# Side-chain changes in a nanobody designed against SecB

The target is SecB, a protein-export chaperone from Gammaproteobacteria. The site on it spans several strands, their neighboring loops and part of a helix.

Target sequence: MNLQLRTTFVDSLNISKLDSLIEPRDGFDLNFGCAFSEQSNDSFQVFFNLNIEICAADSAIHEPTHTLELKYTAIFDLDDEMTEEFRSGLFPKVNAPAIAYPFMRTFLSNTLLNAGFEPIMLPSVNFQAIANENLKANK

Starting nanobody: QLQLVESGGGLVQAGGSMRLSCAASRNLDYFIMGWHRQAPGKQRELVAKIGFFSTYYADSVKGRFTISRDNTKNTVYLQMNSLKVEDTAVYYCAAFYIFRSETYWGQGTQVTVSS

The two are predicted to dock like this:
């Protein structure tokens, strides 16, 4: 069974100034997962929900000025109908996020540059390691 | 699952220096690390954090405290210089796992600064 990335799109993007009256938070989180539709047995989605603190260009070194929230979606097509075994397996949990993640990383970096912020390249992610950790957490 | 153990606290005279360590039970590749403190009768406050792109310091410690991390040793440090009596607190190591928005806490280490 082969999967192909069909397309990516932005569900939402928000950039907001940090309120100086609010205590600083952790400046980065990334939640991701898969979505399956009962209406289609040969495609599925991967989503990324990113929250990150960002710095305006010319800001003080490593001092955040804004928050960015991004909901980013990738649609994958399969050359055959999905089985229940596929849906619960590693392809949608590991392979598909690994294919889509670089697109989201590049979109973020380019968007920040074009919007007047310091560009950020998110770190590489070992999606297999995250999948293994999630299995341990659910035992 | 992540366990954090702080060490290095104790008694120090004002103007002195102290280094806190936080040993983690696993690698810290996807964690934002931080130090918080809680003085008697006060709420816990963020002192410093170190992420992938930036560091943060509370205004009360800027220029005096330095956070650093050694991922090969799974350890985070807080170097505290020019200590003041108001720095007296229990210091907690914290780890934020970026993929589940989960925070893990150590048990804390006491720092007491005498005049």

All structures and binding outcomes here are computed predictions, not measurements. Numbering runs sequentially along each chain, not by an antibody scheme. Each mutant is made from and compared with the working design, the best so far.

## 1. K49E

Q: Binder K49, in CDR2, forms a salt bridge with target E53, rests against D26 and hydrogen-bonds to the R25 backbone. What happens to binding with K49E?

A: Predicted binding falls sharply, and the mutant cannot be placed reliably on the target. The new negative charge is probably repelled by target D26 and E53. K49 stays.

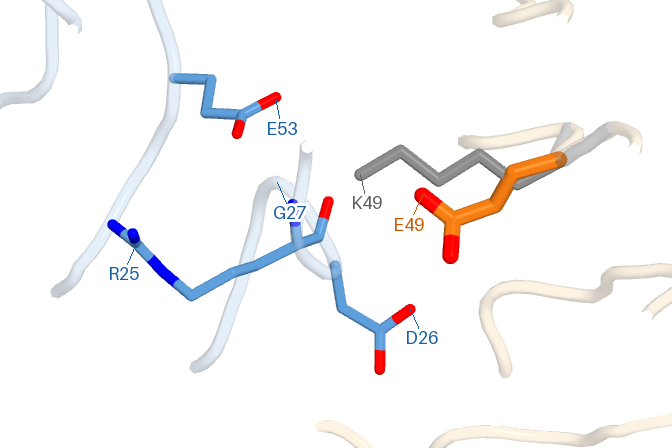
K49E laid onto the working design's pose, with the old side chain gray, the new one orange and target R25, D26 and E53 blue. Each close-up shows one of several predicted models, with close polar atoms joined by dashes; the discussion ignores those that don't recur across predictions.

## 2. F99H

Q: Binder F99, in CDR3, sits against target L30, F32, V125 and I130. Does F99H weaken binding?

A: Yes, it is predicted to be far weaker, so F99 stays. No dependable complex emerges, and histidine is likely too polar for this hydrophobic patch.

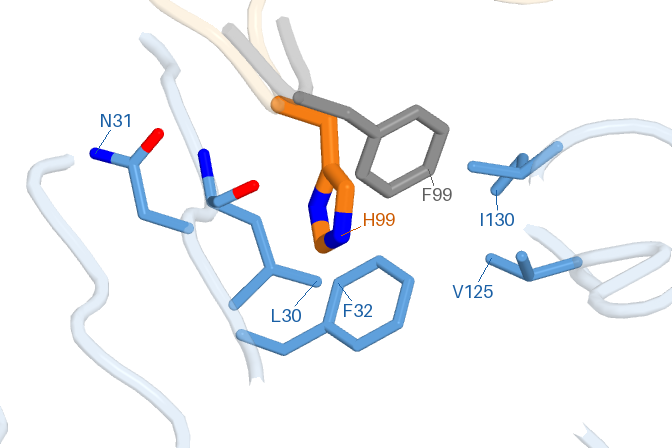
F99H laid onto the working design's pose, near target L30, F32, V125 and I130.

## 3. F96R

Q: Binder F96, in CDR3, lies against target D26 and D29. Does F96R leave binding unchanged?

A: No, predicted binding goes up. Arginine forms salt bridges with both aspartates, which probably suits these acidic residues better than a nonpolar ring does. F96R joins the working design.

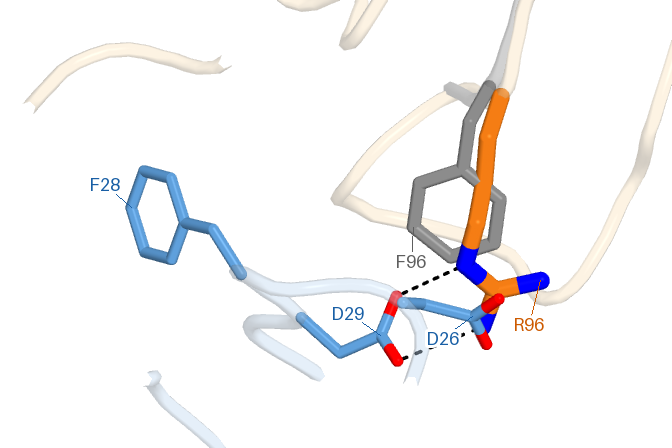
F96R with target D26, F28 and D29.

## 4. R26H

Q: Binder R26, in CDR1, makes a salt bridge with target E133. True or false: the R26H mutant and the working design bind about equally?

A: True, as modelled. Histidine makes no lasting target contact, suggesting that the salt bridge adds little. The binder keeps R26.

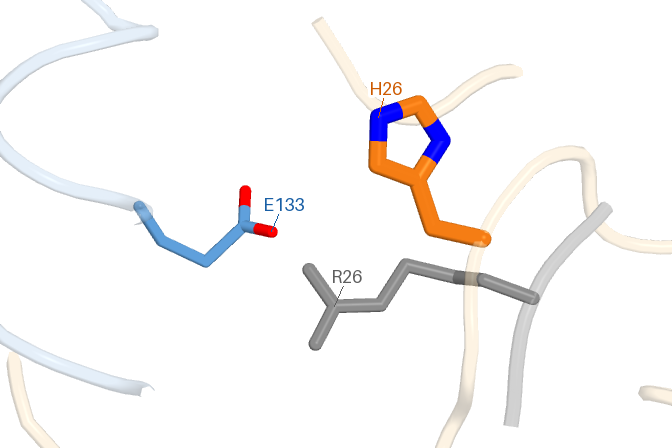
R26H with target E133.

## 5. F99Y

Q: F99Y adds a hydroxyl to the binder ring that meets target L30, F32, V125 and I130. Is this mutant worth pursuing?

A: No, it is expected to bind far worse and is set aside. Its placement is uncertain, but the hydroxyl may crowd the patch or be buried without a hydrogen-bond partner.

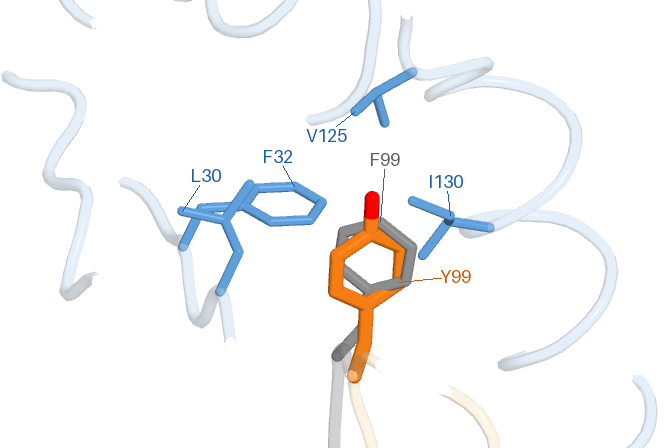
F99Y with target L30, F32, V125 and I130.

## 6. T55I

Q: Binder T55, in CDR2, has no consistent contact with the target. If T55I is introduced, is binding predicted to drop?

A: No, it is predicted to stay level. Isoleucine does not engage the target either, so its extra hydrophobic surface presumably goes unused. T55 stays.

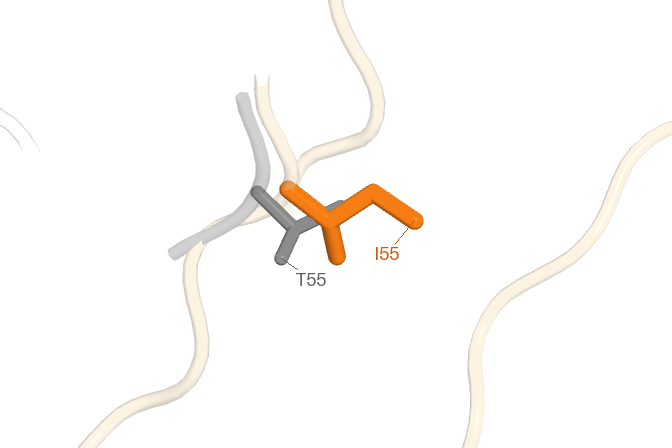
T55I, with no target residue near enough to draw.

## 7. K49Q

Q: In the working design, binder K49 now only hydrogen-bonds to the backbone of target R25. What does K49Q do to binding?

A: Predicted binding increases, and the change is carried forward. Glutamine only grazes target R25 and D26, so the contacts do not explain the gain. With binder R96 present, a positive charge here may be unnecessary, and glutamine avoids the repulsion suspected for glutamate.

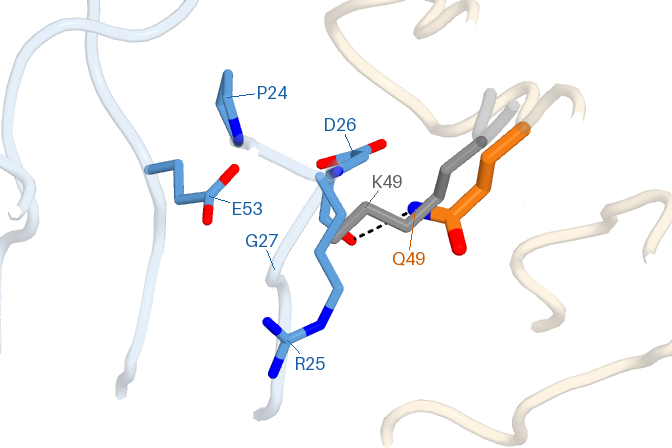
K49Q with target R25, D26 and E53.

## 8. F53L

Q: Binder F53, in CDR2, nestles among target F28, I52, I120 and L122. Does F53L make a weaker binder?

A: Yes, a far weaker one in the prediction. Leucine reaches I52 and I120 but loses F28 and L122. Although hydrophobic, it seems too small to span the patch. F53 stays.

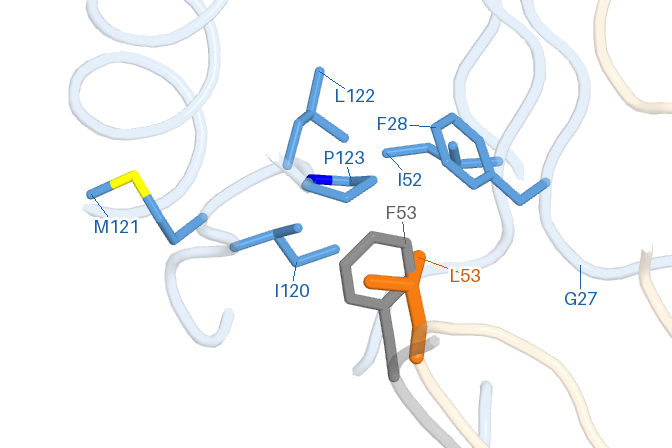
F53L with target F28, I52, I120 and L122.

## 9. R100Q

Q: Binder R100, in CDR3, hydrogen-bonds to target N134. Is binding unchanged by R100Q?

A: Yes, computed binding is about the same. Glutamine merely brushes target N31 and N134, so the hydrogen bond appears dispensable. R100 stays.

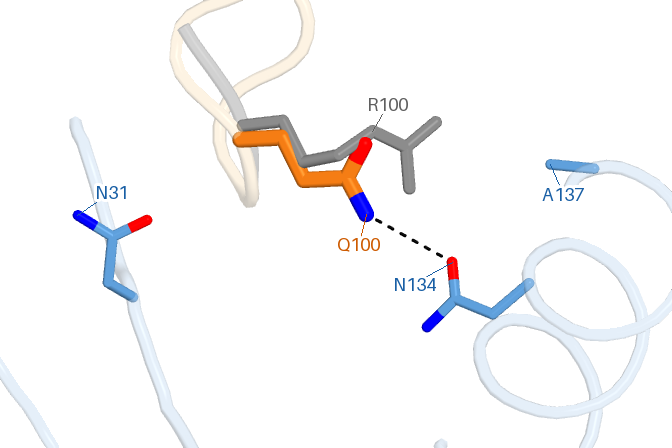
R100Q with target N31, N134 and A137.

## 10. Y30K

Q: Binder Y30, in CDR1, leans on target V125 and hydrogen-bonds to the N126 backbone. True or false: the Y30K mutant binds about as well as the working design?

A: False; it is predicted to bind far worse, and no trustworthy arrangement is found. A flexible, charged lysine probably cannot replace a ring that covers valine while positioning a hydroxyl. Y30 stays.

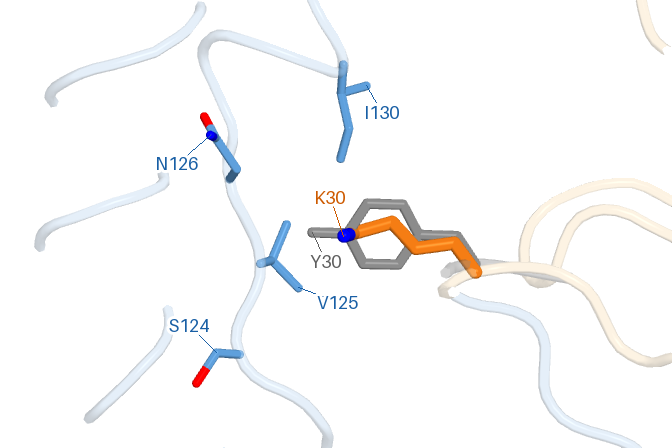
Y30K laid onto the working design's pose, near target S124, V125 and N126.

## 11. F52T

Q: Binder F52, in CDR2, presses against target F28 and P123. Is F52T worth pursuing for binding?

A: No, modelled binding is much worse, so F52 stays. Threonine keeps only P123. Binder I32 also loses target F28, while binder F53 picks up target M121. The ring likely both covers F28 and supports the packing around it.

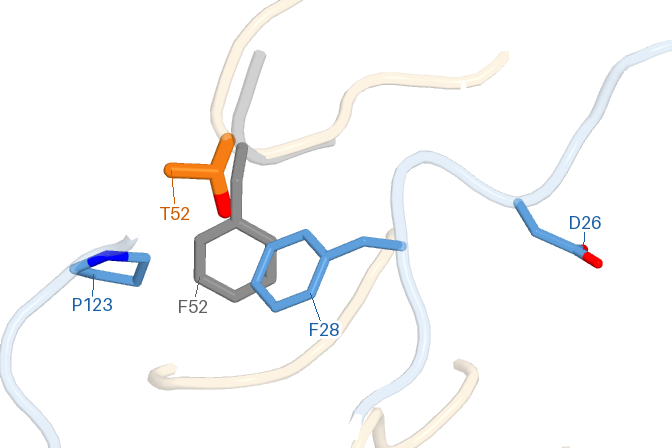
F52T with target D26, F28 and P123.

## 12. S54Y

Q: Binder S54, in CDR2, scarcely reaches target D26 and P64. With S54Y, is binding predicted to drop?

A: No, it is predicted to rise. Tyrosine contacts target E53, I54, C55, H62, E63 and P64, and hydrogen-bonds to the C55 backbone. Binder F53 also gains a backbone hydrogen bond to target H62, and binder Y56 now meets target R25. The ring probably fills space that serine leaves empty. S54Y joins the working design.

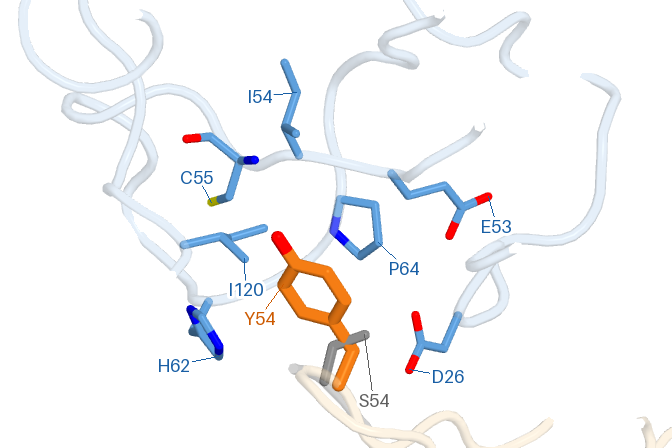
S54Y with target E53, I54, C55, H62 and P64.

## 13. F53V

Q: Binder F53 contacts target F28, I52, I120 and L122, and has a backbone hydrogen bond to H62. How does binding respond to F53V?

A: Predicted binding decreases steeply. Valine retains only I120, while binder F52 loses target P123 and binder Y54 loses target E63. As with leucine, a smaller side chain seems to underfill the patch, here loosening its neighbors too. F53 stays.

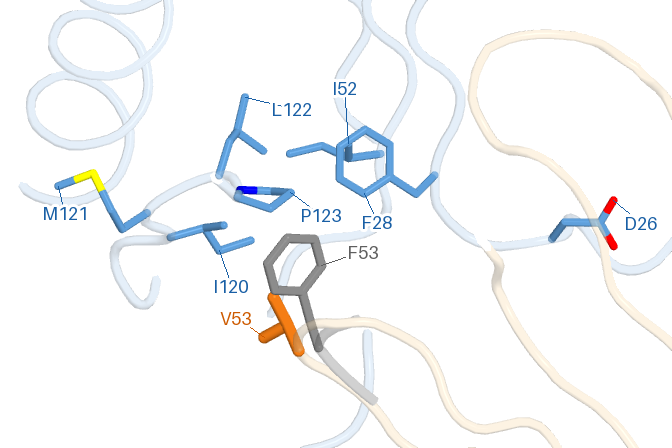
F53V with target F28, I52, I120, L122 and P123.

## 14. Y54F

Q: Binder Y54 lies along target E53 to C55 and H62 to P64, hydrogen-bonding to the C55 backbone. Does Y54F weaken binding?

A: No, predicted binding is essentially unchanged. Phenylalanine loses the hydrogen bond but touches the same residues, suggesting that the ring supplies most of the benefit. Y54 stays.

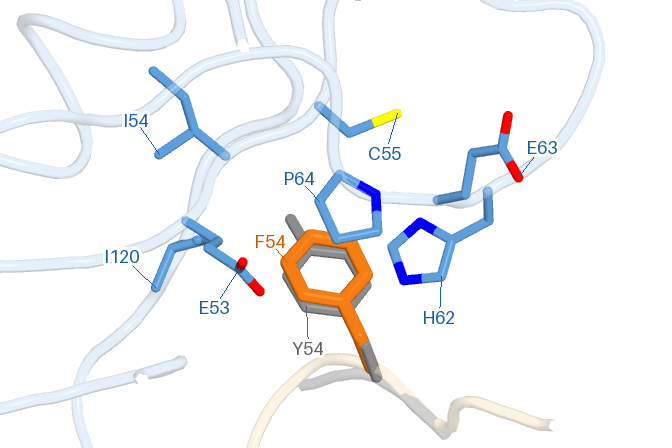
Y54F with target E53, I54, C55, H62, E63 and P64.

## 15. F99I

Q: Binder F99 still rests on target L30, F32, V125 and I130. Does F99I leave binding as it is?

A: No, predicted binding goes down. Isoleucine holds L30, F32 and I130 but misses V125. It probably matches the patch's chemistry while lacking the ring's reach. F99 stays.

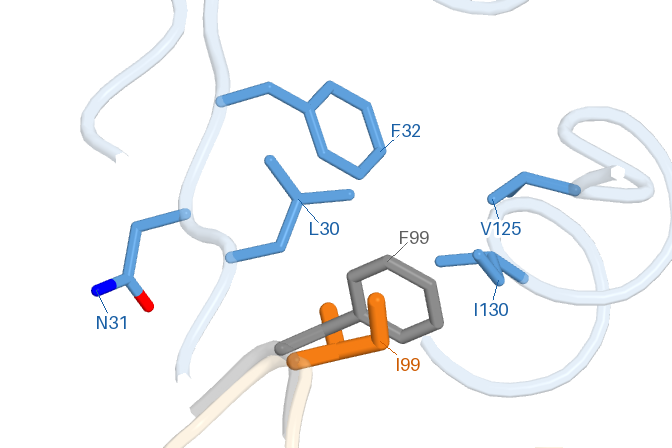
F99I with target L30, F32, V125 and I130.

## The final design

The best design overall carries K49Q, S54Y and F96R. It is predicted to bind far better than the start, and its interface is modelled with confidence.

Final sequence: QLQLVESGGGLVQAGGSMRLSCAASRNLDYFIMGWHRQAPGKQRELVAQIGFFYTYYADSVKGRFTISRDNTKNTVYLQMNSLKVEDTAVYYCAARYIFRSETYWGQGTQVTVSS

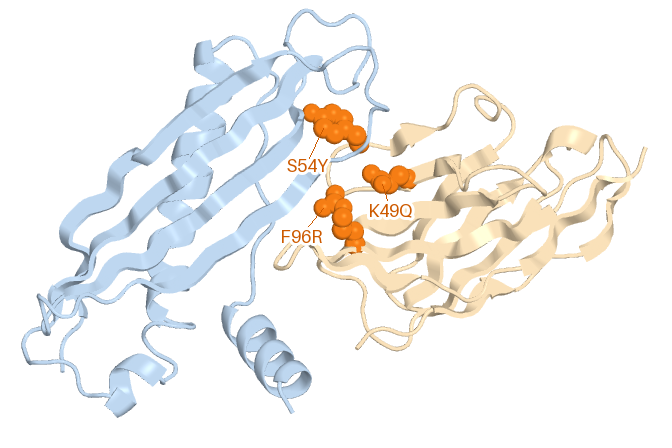
The final complex, with the target pale blue, the binder pale orange and the K49Q, S54Y and F96R side chains as orange spheres.

## What SecB wants from a binder

The predictions favor an interface carried by aromatic rings. Binder F52 and F53 cover the hydrophobic surface around target F28, binder Y30 sits on target V125, and binder F99 fits the patch around target L30 and F32. At binder position 54, either tyrosine or phenylalanine suits the surface around target C55 and H62.

Near the target's acidic D26 and D29, the predictions favor arginine at binder position 96. In the final model it pairs with D29 and hydrogen-bonds to the backbones of target D26 and F28. Alongside it, neutral glutamine is preferred to lysine at binder position 49. The changes tried at binder positions 26, 55 and 100 make little predicted difference.

The predictions argue against a negative charge at binder position 49, smaller side chains at 52 or 53, and lysine at 30. At 99, polar rings carry a large penalty and isoleucine a more moderate one.